A binder for this site on PqqD, the pyrroloquinoline quinone biosynthesis peptide chaperone from Alphaproteobacteria, faced a problem of mixed chemistry. Acidic and basic side chains shared the strands and loops with a few nonpolar ones, so covering the oily surface meant also accommodating charges that favor water. No binder described here was made or assayed; all structures and binding effects were predicted.

Target sequence: MTAQAPIGSDSKPRLPRGVRLKYDETRGEWLLLAPERVIKLDSIAVEILKRCDGNAGFDAIVDDLVAQFSAERGRVETDVRALLGELAAKRMVDL

Starting minibinder, 65 residues: QSELARIFRRNIEEIYRLMSDEELEEWFREMLGPREFRRYRRAIRERRGPEEIAEALVRRRLAAQ

Folding the sequences together gives this model.
Amino acid sequence: MTAQAPIGSDSKPRLPRGVRLKYDETRGEWLLLAPERVIKLDSIAVEILKRCDGNAGFDAIVDDLVAQFSAERGRVETDVRALLGELAAKRMVDL
Amino acid sequence: QSELARIFRRNIEEIYRLMSDEELEEWFREMLGPREFRRYRRAIRERRGPEEIAEALVRRRLAAQ
């Protein structure tokens, strides 16, 4: 099995300039806002993105989520990798 | 108006709706830069002219490519 490492352990994900995490009280949903995109987020994506502060590495984000939600690490790692990969391709996250 | 400008305008309408006065000023200062922000400052505070501001943001985005 080939390990995917486009998100290296030295990566420190962050929201780029102009990208903001915001709760829309009218629609009852979380959004990732930018001029070119508005993305609806589920609760898991919100928890991942709250930790994307430019200081925490990928493994630290995964470990924190595992600890806080008592979750299986392999599943958390897969979810974090998938979300950050998708958002990085859309330039909604800097890795 | 280009398709990119239509997308930006729609999203600026959402941004106008979702951000406080302070958040709007900070955000548009970042996105437009200080010269363009000063040009549009009053419109932003009054949440007016999303088409014109969208076009300014599109020009800036395309110039960065």
């Amino acid at each position: 099995m080939t390990a995917q490492a486009p998100i290296g352990s030295d990566s420190k994900p962050r929201l780029p300039r102009g990208v903001r995490l915001k709760y829309d009280e009218t629609r009852g949903e979380w959004l990732l806002l930018a001029p070119e995109r508005v993305i609806k987020l589920d609760s898991i994506a919100v928890e991942i993105l709250k930790r994307c502060d430019g200081n925490a590495g990928f493994d630290a984000i995964v470990d924190d989520l595992v600890a806080q939600f008592s979750a299986e690490r392999g599943r958390v790692e897969t979810d974090v990798r998938a979300l950050l990969g998708e958002l990085a391709a859309k330039r909604m996250v800097d890795l | 108006q280009s398709e990119l400008a239509r997308i930006f305008r729609r999203n600026i309408e959402e941004i106008y709706r979702l951000m406080s006065d302070e958040e709007l000023e900070e955000w548009f200062r970042e996105m437009l830069g200080p010269r363009e922000f000063r040009r549009y400052r009053r419109a932003i505070r009054e949440r007016r002219g999303p088409e014109e501001i969208a076009e300014a943001l599109v020009r800036r985005r395309l110039a960065a490519q």

Each mutant was built from, and compared with, the best design so far, called the template.

## M19R

The swap M19R, in the loop after the binder's first helix, caused a large predicted loss. Methionine had rested against target R20, whereas the mutant could not be placed reliably. Repulsion between the arginines was a possible cause.

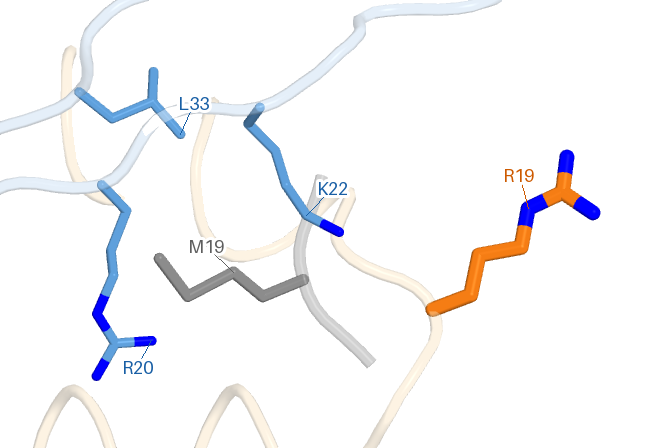
M19R overlaid on the earlier pose, with the old side chain gray, the new one orange, and target R20, K22 and L33 blue. Each close-up shows one of several predicted models, with close polar atoms joined by dashes; a bond that most other predictions lack is treated as absent in the text.

## R61L

With R61L in helix 4, predicted binding was essentially unchanged. Arginine had lain against target E36 and formed a salt bridge with it, while leucine found no lasting contact. That bridge therefore appeared dispensable, and the template stayed as it was.

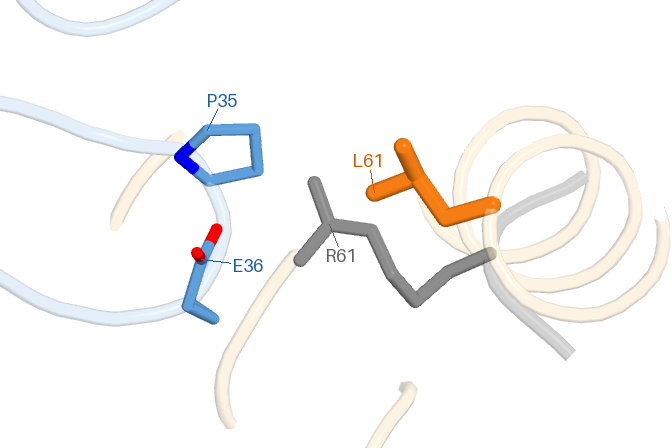
R61L beside target P35 and E36.

## E23K

E23K, in helix 2, was predicted to be very harmful. Glutamate had formed a salt bridge with target K22, but lysine had no steady partner. Reversing the charge presumably turned an attraction into a repulsion.

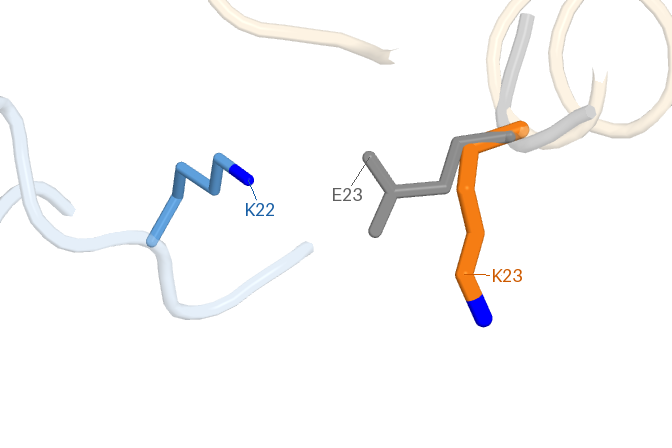
E23K with target K22.

## I7Y

The predicted effect of I7Y in helix 1 was strongly negative. Isoleucine had fitted against target E36, while tyrosine only grazed that residue and target P35. The bulkier ring may have fitted poorly, although these contacts hardly explained so large a loss.

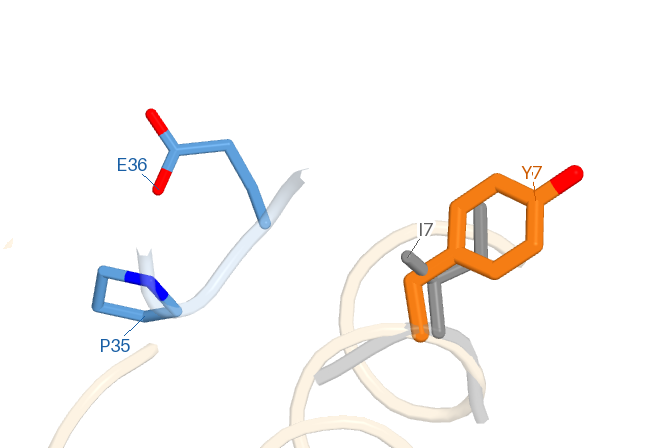
I7Y near target P35 and E36.

## L18R

L18R, at the end of helix 1, sharply reduced predicted binding. Leucine had covered target D24 and L33. Arginine instead formed salt bridges with target D24 and E29 and touched target L31, but approached the positive target R27.

Binder N11 shifted its contacts, and the bridges from binder E14 to target R27 and from binder R17 to target D24 disappeared. The new ion pairs apparently failed to repay this disruption.

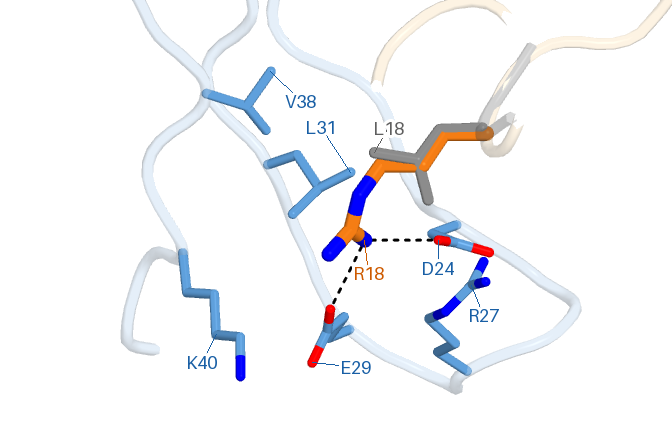
L18R with the old binder overlaid on the new pose, showing target D24, R27, E29 and L31.

## M19D

The loop swap M19D brought a predicted loss. In place of methionine's packing against target R20, aspartate bridged to target R20 and K22, and binder L18 also reached that lysine. However, binder E30 lost its bridge to target R20, suggesting that the new acid partly displaced an existing partner.

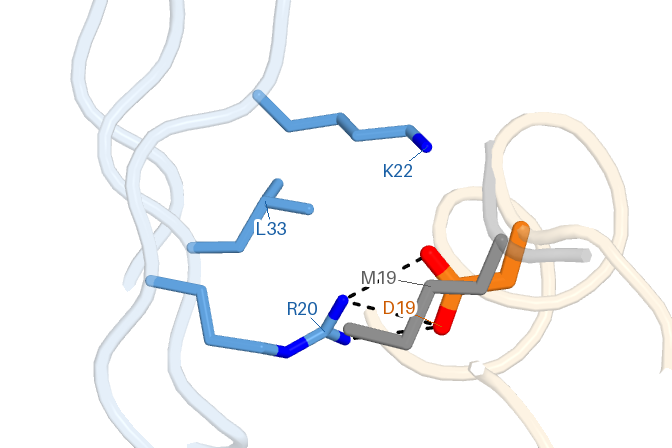
M19D among target R20, K22 and L33.

## L18K

Predicted binding was greatly reduced by L18K in helix 1. Leucine's contacts with target D24 and L33 gave way to an uncertain binding geometry. Together with L18R, this suggested that the position tolerated a long, positive side chain poorly, despite the nearby acid.

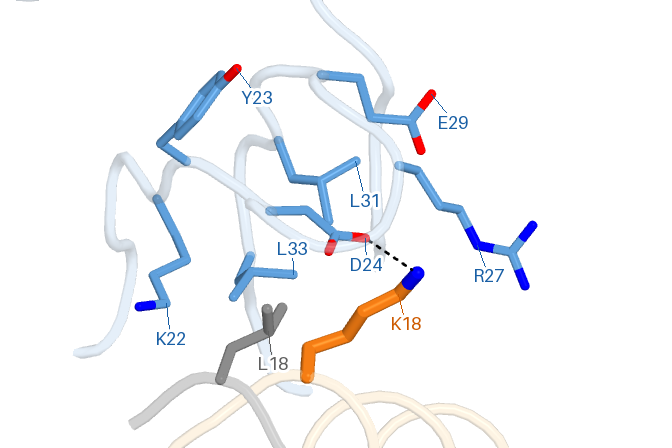
L18K with target residues including D24, R27, E29 and L33.

## W27Q

W27Q in helix 2 had a negative predicted effect. Tryptophan had hydrogen-bonded to the backbone of target G18 while lying across target G18, R20 and P35. Glutamine kept both interactions with the glycine but lost the other packing, and binder E30 lost its bridge to target R20.

New contacts from binder I15 and M19 did not compensate. The ring's broad surface seemed to matter in addition to its hydrogen bond.

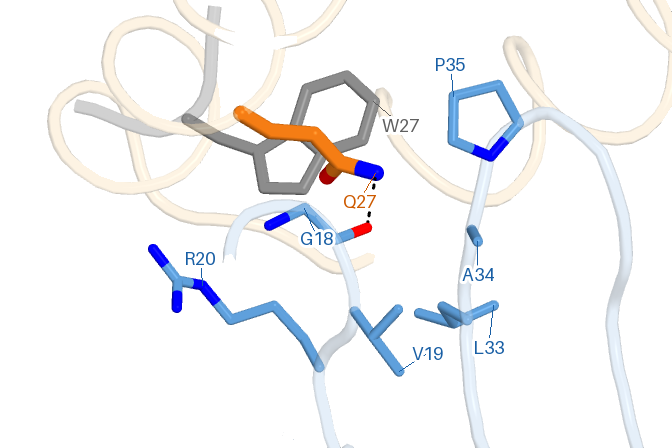
W27Q beside target G18, R20 and P35.

## F8Y, N11D and E23D

Combining F8Y and N11D in helix 1 with E23D in helix 2 produced a large predicted loss. Binder F8 had contacted target P35 and E36, binder N11 had hydrogen-bonded to the target P35 backbone, and binder E23 had paired with target K22.

No dependable complex emerged. Aspartate cannot donate a hydrogen bond as asparagine does, which offered one explanation, but no single swap could be blamed.

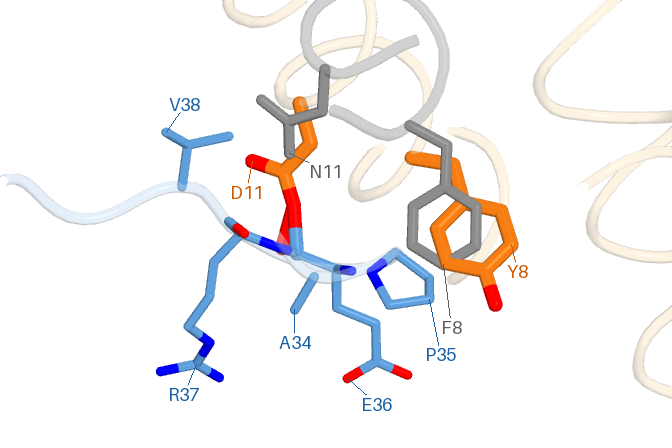
N11D and F8Y along target A34 through V38.

## M19F

The loop swap M19F improved predicted binding, and this mutant became the template. Methionine had leaned on target R20, whereas phenylalanine reached both target R20 and K22. Those basic side chains have hydrocarbon stems that a ring can cover without adding charge. Such packing may explain why phenylalanine did better here than arginine or aspartate.

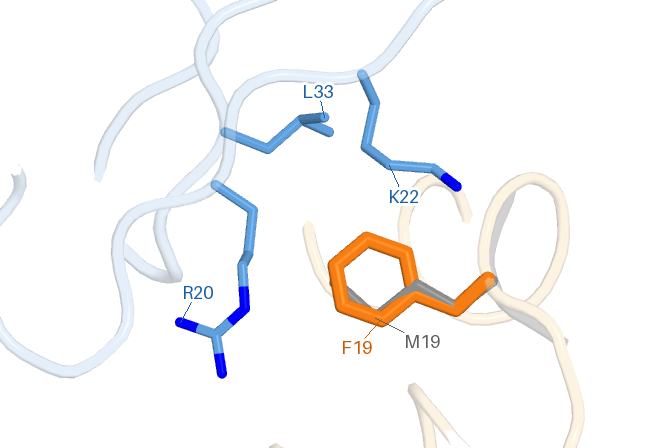
M19F among target R20, K22 and L33.

## F8L, E23I and R61A

Together, F8L, E23I and R61A, in helices 1, 2 and 4, were predicted to be highly harmful. They removed the ring against target P35 and E36 and the salt bridges to target K22 and E36, leaving the binder's placement unresolved. Since R61L had been harmless in the predictions, suspicion fell on the other swaps, though neither was isolated.

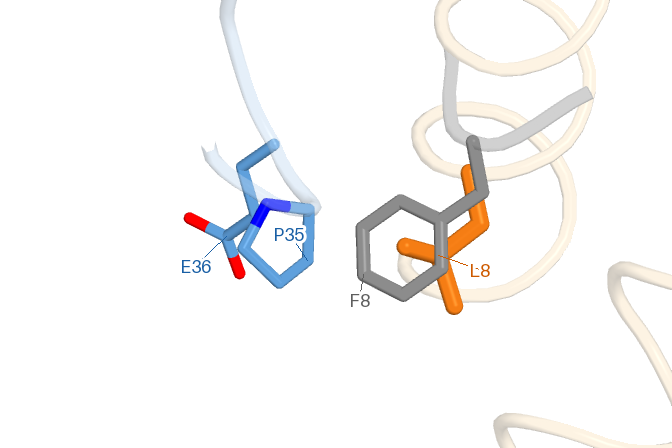
F8L beside target P35 and E36.

## E23A

E23A in helix 2 reduced predicted binding. Alanine merely brushed target K22, where glutamate had made a salt bridge. The loss was milder than that from E23K on the earlier template, consistent with removing an attraction without adding a repulsion.

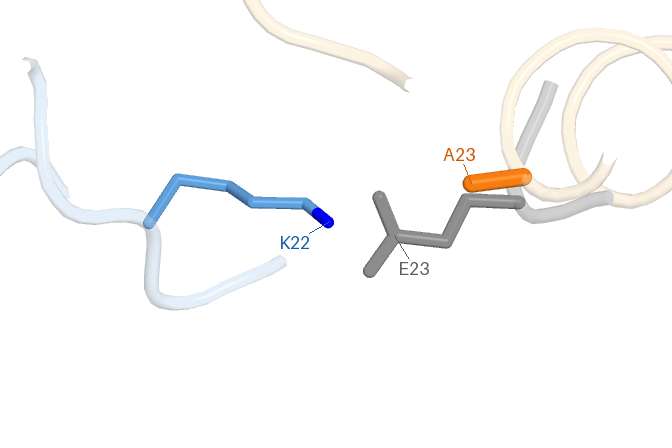
E23A with target K22.

## R17E

A large predicted loss followed R17E in the binder's first helix. Arginine had paired with target D24 despite lying near the positive target R27. Glutamate gave up that pair and made only glancing contact with target R27. Complementing the target's acid thus seemed more valuable than relieving the nearby repulsion.

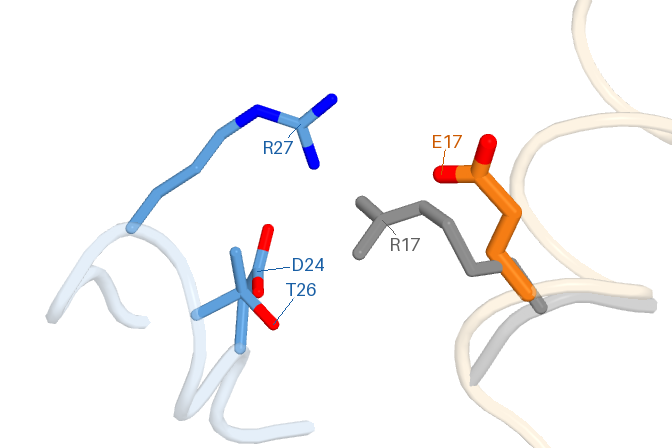
Binder R17E near target D24, T26 and R27.

## E14I, V58A and R61W

E14I in helix 1, combined with V58A and R61W in helix 4, gave a predicted gain, and all three entered the template. Binder E14 had bridged to target R27 while sitting near the like-charged target D24. Isoleucine instead settled against target L33, which binder L18 ceased to contact.

Binder W61 packed against target E36 in place of arginine's salt bridge, and position 58 had no stable target contact before or after. Trading charges for packing may have helped, but the individual contributions remained unknown.

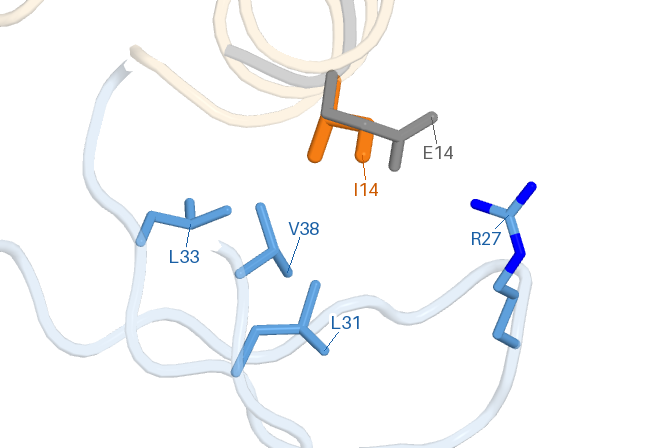
E14I with target R27, L31, L33 and V38.

## P50V

P50V in helix 4 was predicted to be harmless but offered no clear gain, and it was not retained. Neither residue engaged the target consistently. A new contact between binder F19 and target L33 made no evident difference.

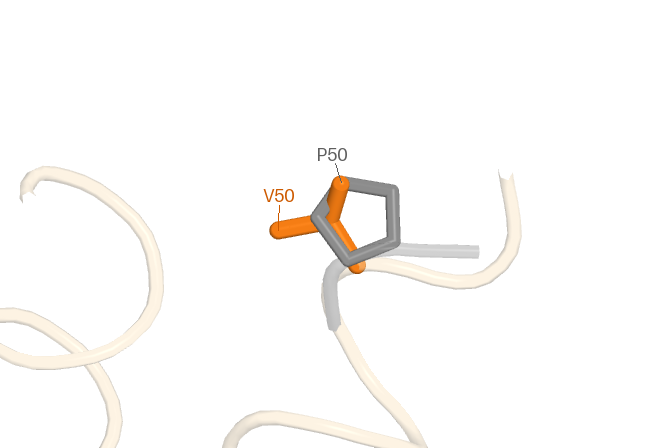
P50V, with no target residue close enough to draw.

## W27Y

The predicted effect of W27Y in helix 2 was positive, so the swap joined the template. Tyrosine preserved the hydrogen bond to the target G18 backbone and the packing against target G18, R20 and P35. Meanwhile, binder I15 gained contacts with target L33 and P35, and binder L57 reached target P35. The smaller ring may have let its neighbors close in while retaining the aromatic surface that glutamine lacked.

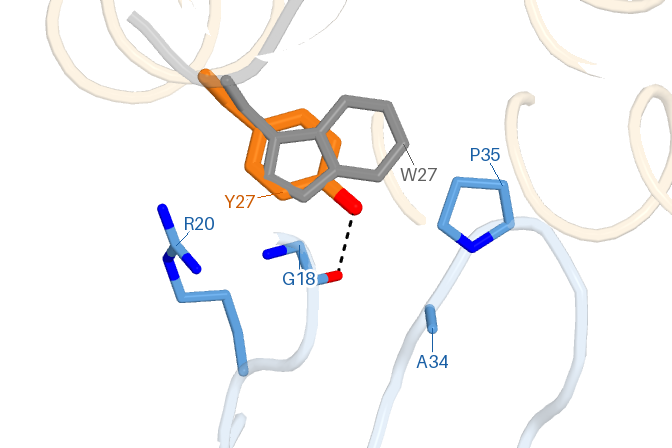
W27Y beside target G18, R20, A34 and P35.

## I7F, E23D and Y27A

With I7F in helix 1 and E23D and Y27A in helix 2, predicted binding fell steeply. Binder position 7 remained marginal to the interface, and binder D23 bridged to target R20 as well as K22. Binder A27 still touched target G18 and P35 but lost the hydrogen bond and the contact with target R20.

Packing also shifted elsewhere, with binder F8 leaving target P35, and binder L18 and F19 replacing I14 and I15 against target L33. Loss of the tyrosine ring was a plausible cause given W27Q, but was not isolated.

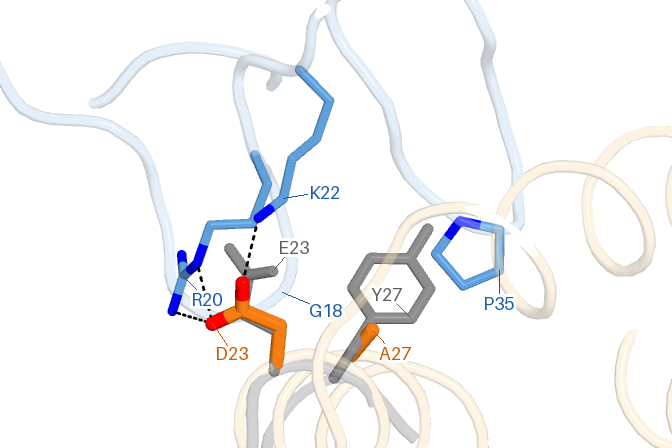
Y27A and E23D with the old binder overlaid on the new pose, showing target G18, R20, K22 and P35.

## F8Y, N11D and F19Y

F8Y and N11D in helix 1, with F19Y in the loop, had a strongly negative predicted effect. The original residues had engaged target P35, E36, V38, R20 and K22, but the mutant adopted no reliable binding arrangement. Both mutants containing F8Y and N11D behaved this way, implicating that pair without separating its members or revealing the effect of F19Y.

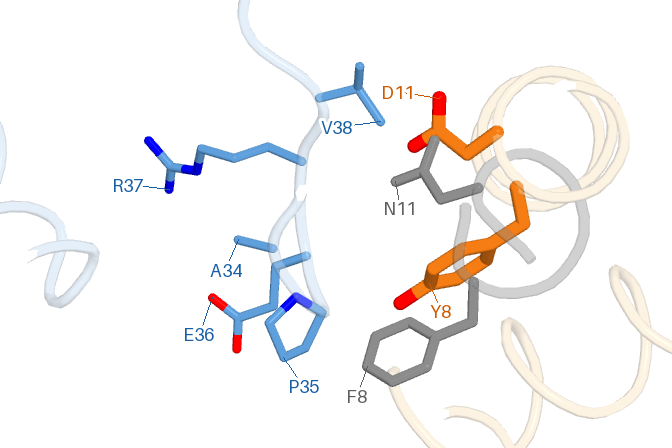
N11D and F8Y beside target P35, E36 and V38.

## The resulting design

The best design carried E14I, M19F, W27Y, V58A and R61W. Its predicted binding was greatly improved over the start, and its interface was modelled with confidence.

Final sequence: QSELARIFRRNIEIIYRLFSDEELEEYFREMLGPREFRRYRRAIRERRGPEEIAEALARRWLAAQ

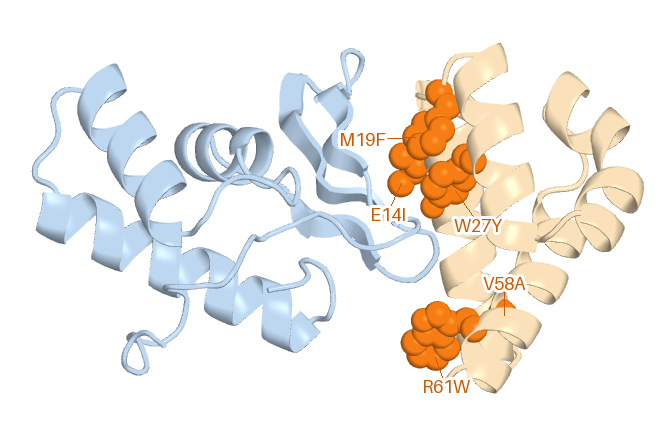
The final complex, with the target pale blue, the binder pale orange and the changed side chains as orange spheres.

The predictions favored nonpolar cover around target L33 and P35, supplied by binder F8, I14, I15, M31 and L57. They preferred phenylalanine at binder position 19, against target R20 and K22, and a hydrogen-bonding aromatic at binder position 27, where tyrosine did best. The amide of binder N11 provided another link to the target backbone, while position 61 accepted varied side chains.

Charge was favored in specific places: glutamate at binder position 23 for target K22, and arginine at binder position 17 for target D24. Binder E30 also paired with target R17 and R20, though it was never varied. The predictions argued against positive residues at binder position 18, either charge at 19, charge reversal at 17 or 23, tyrosine at 7, loss of the ring at 27, and combinations containing F8Y and N11D. Extra salt bridges were no guarantee of predicted gain when existing contacts were lost in exchange.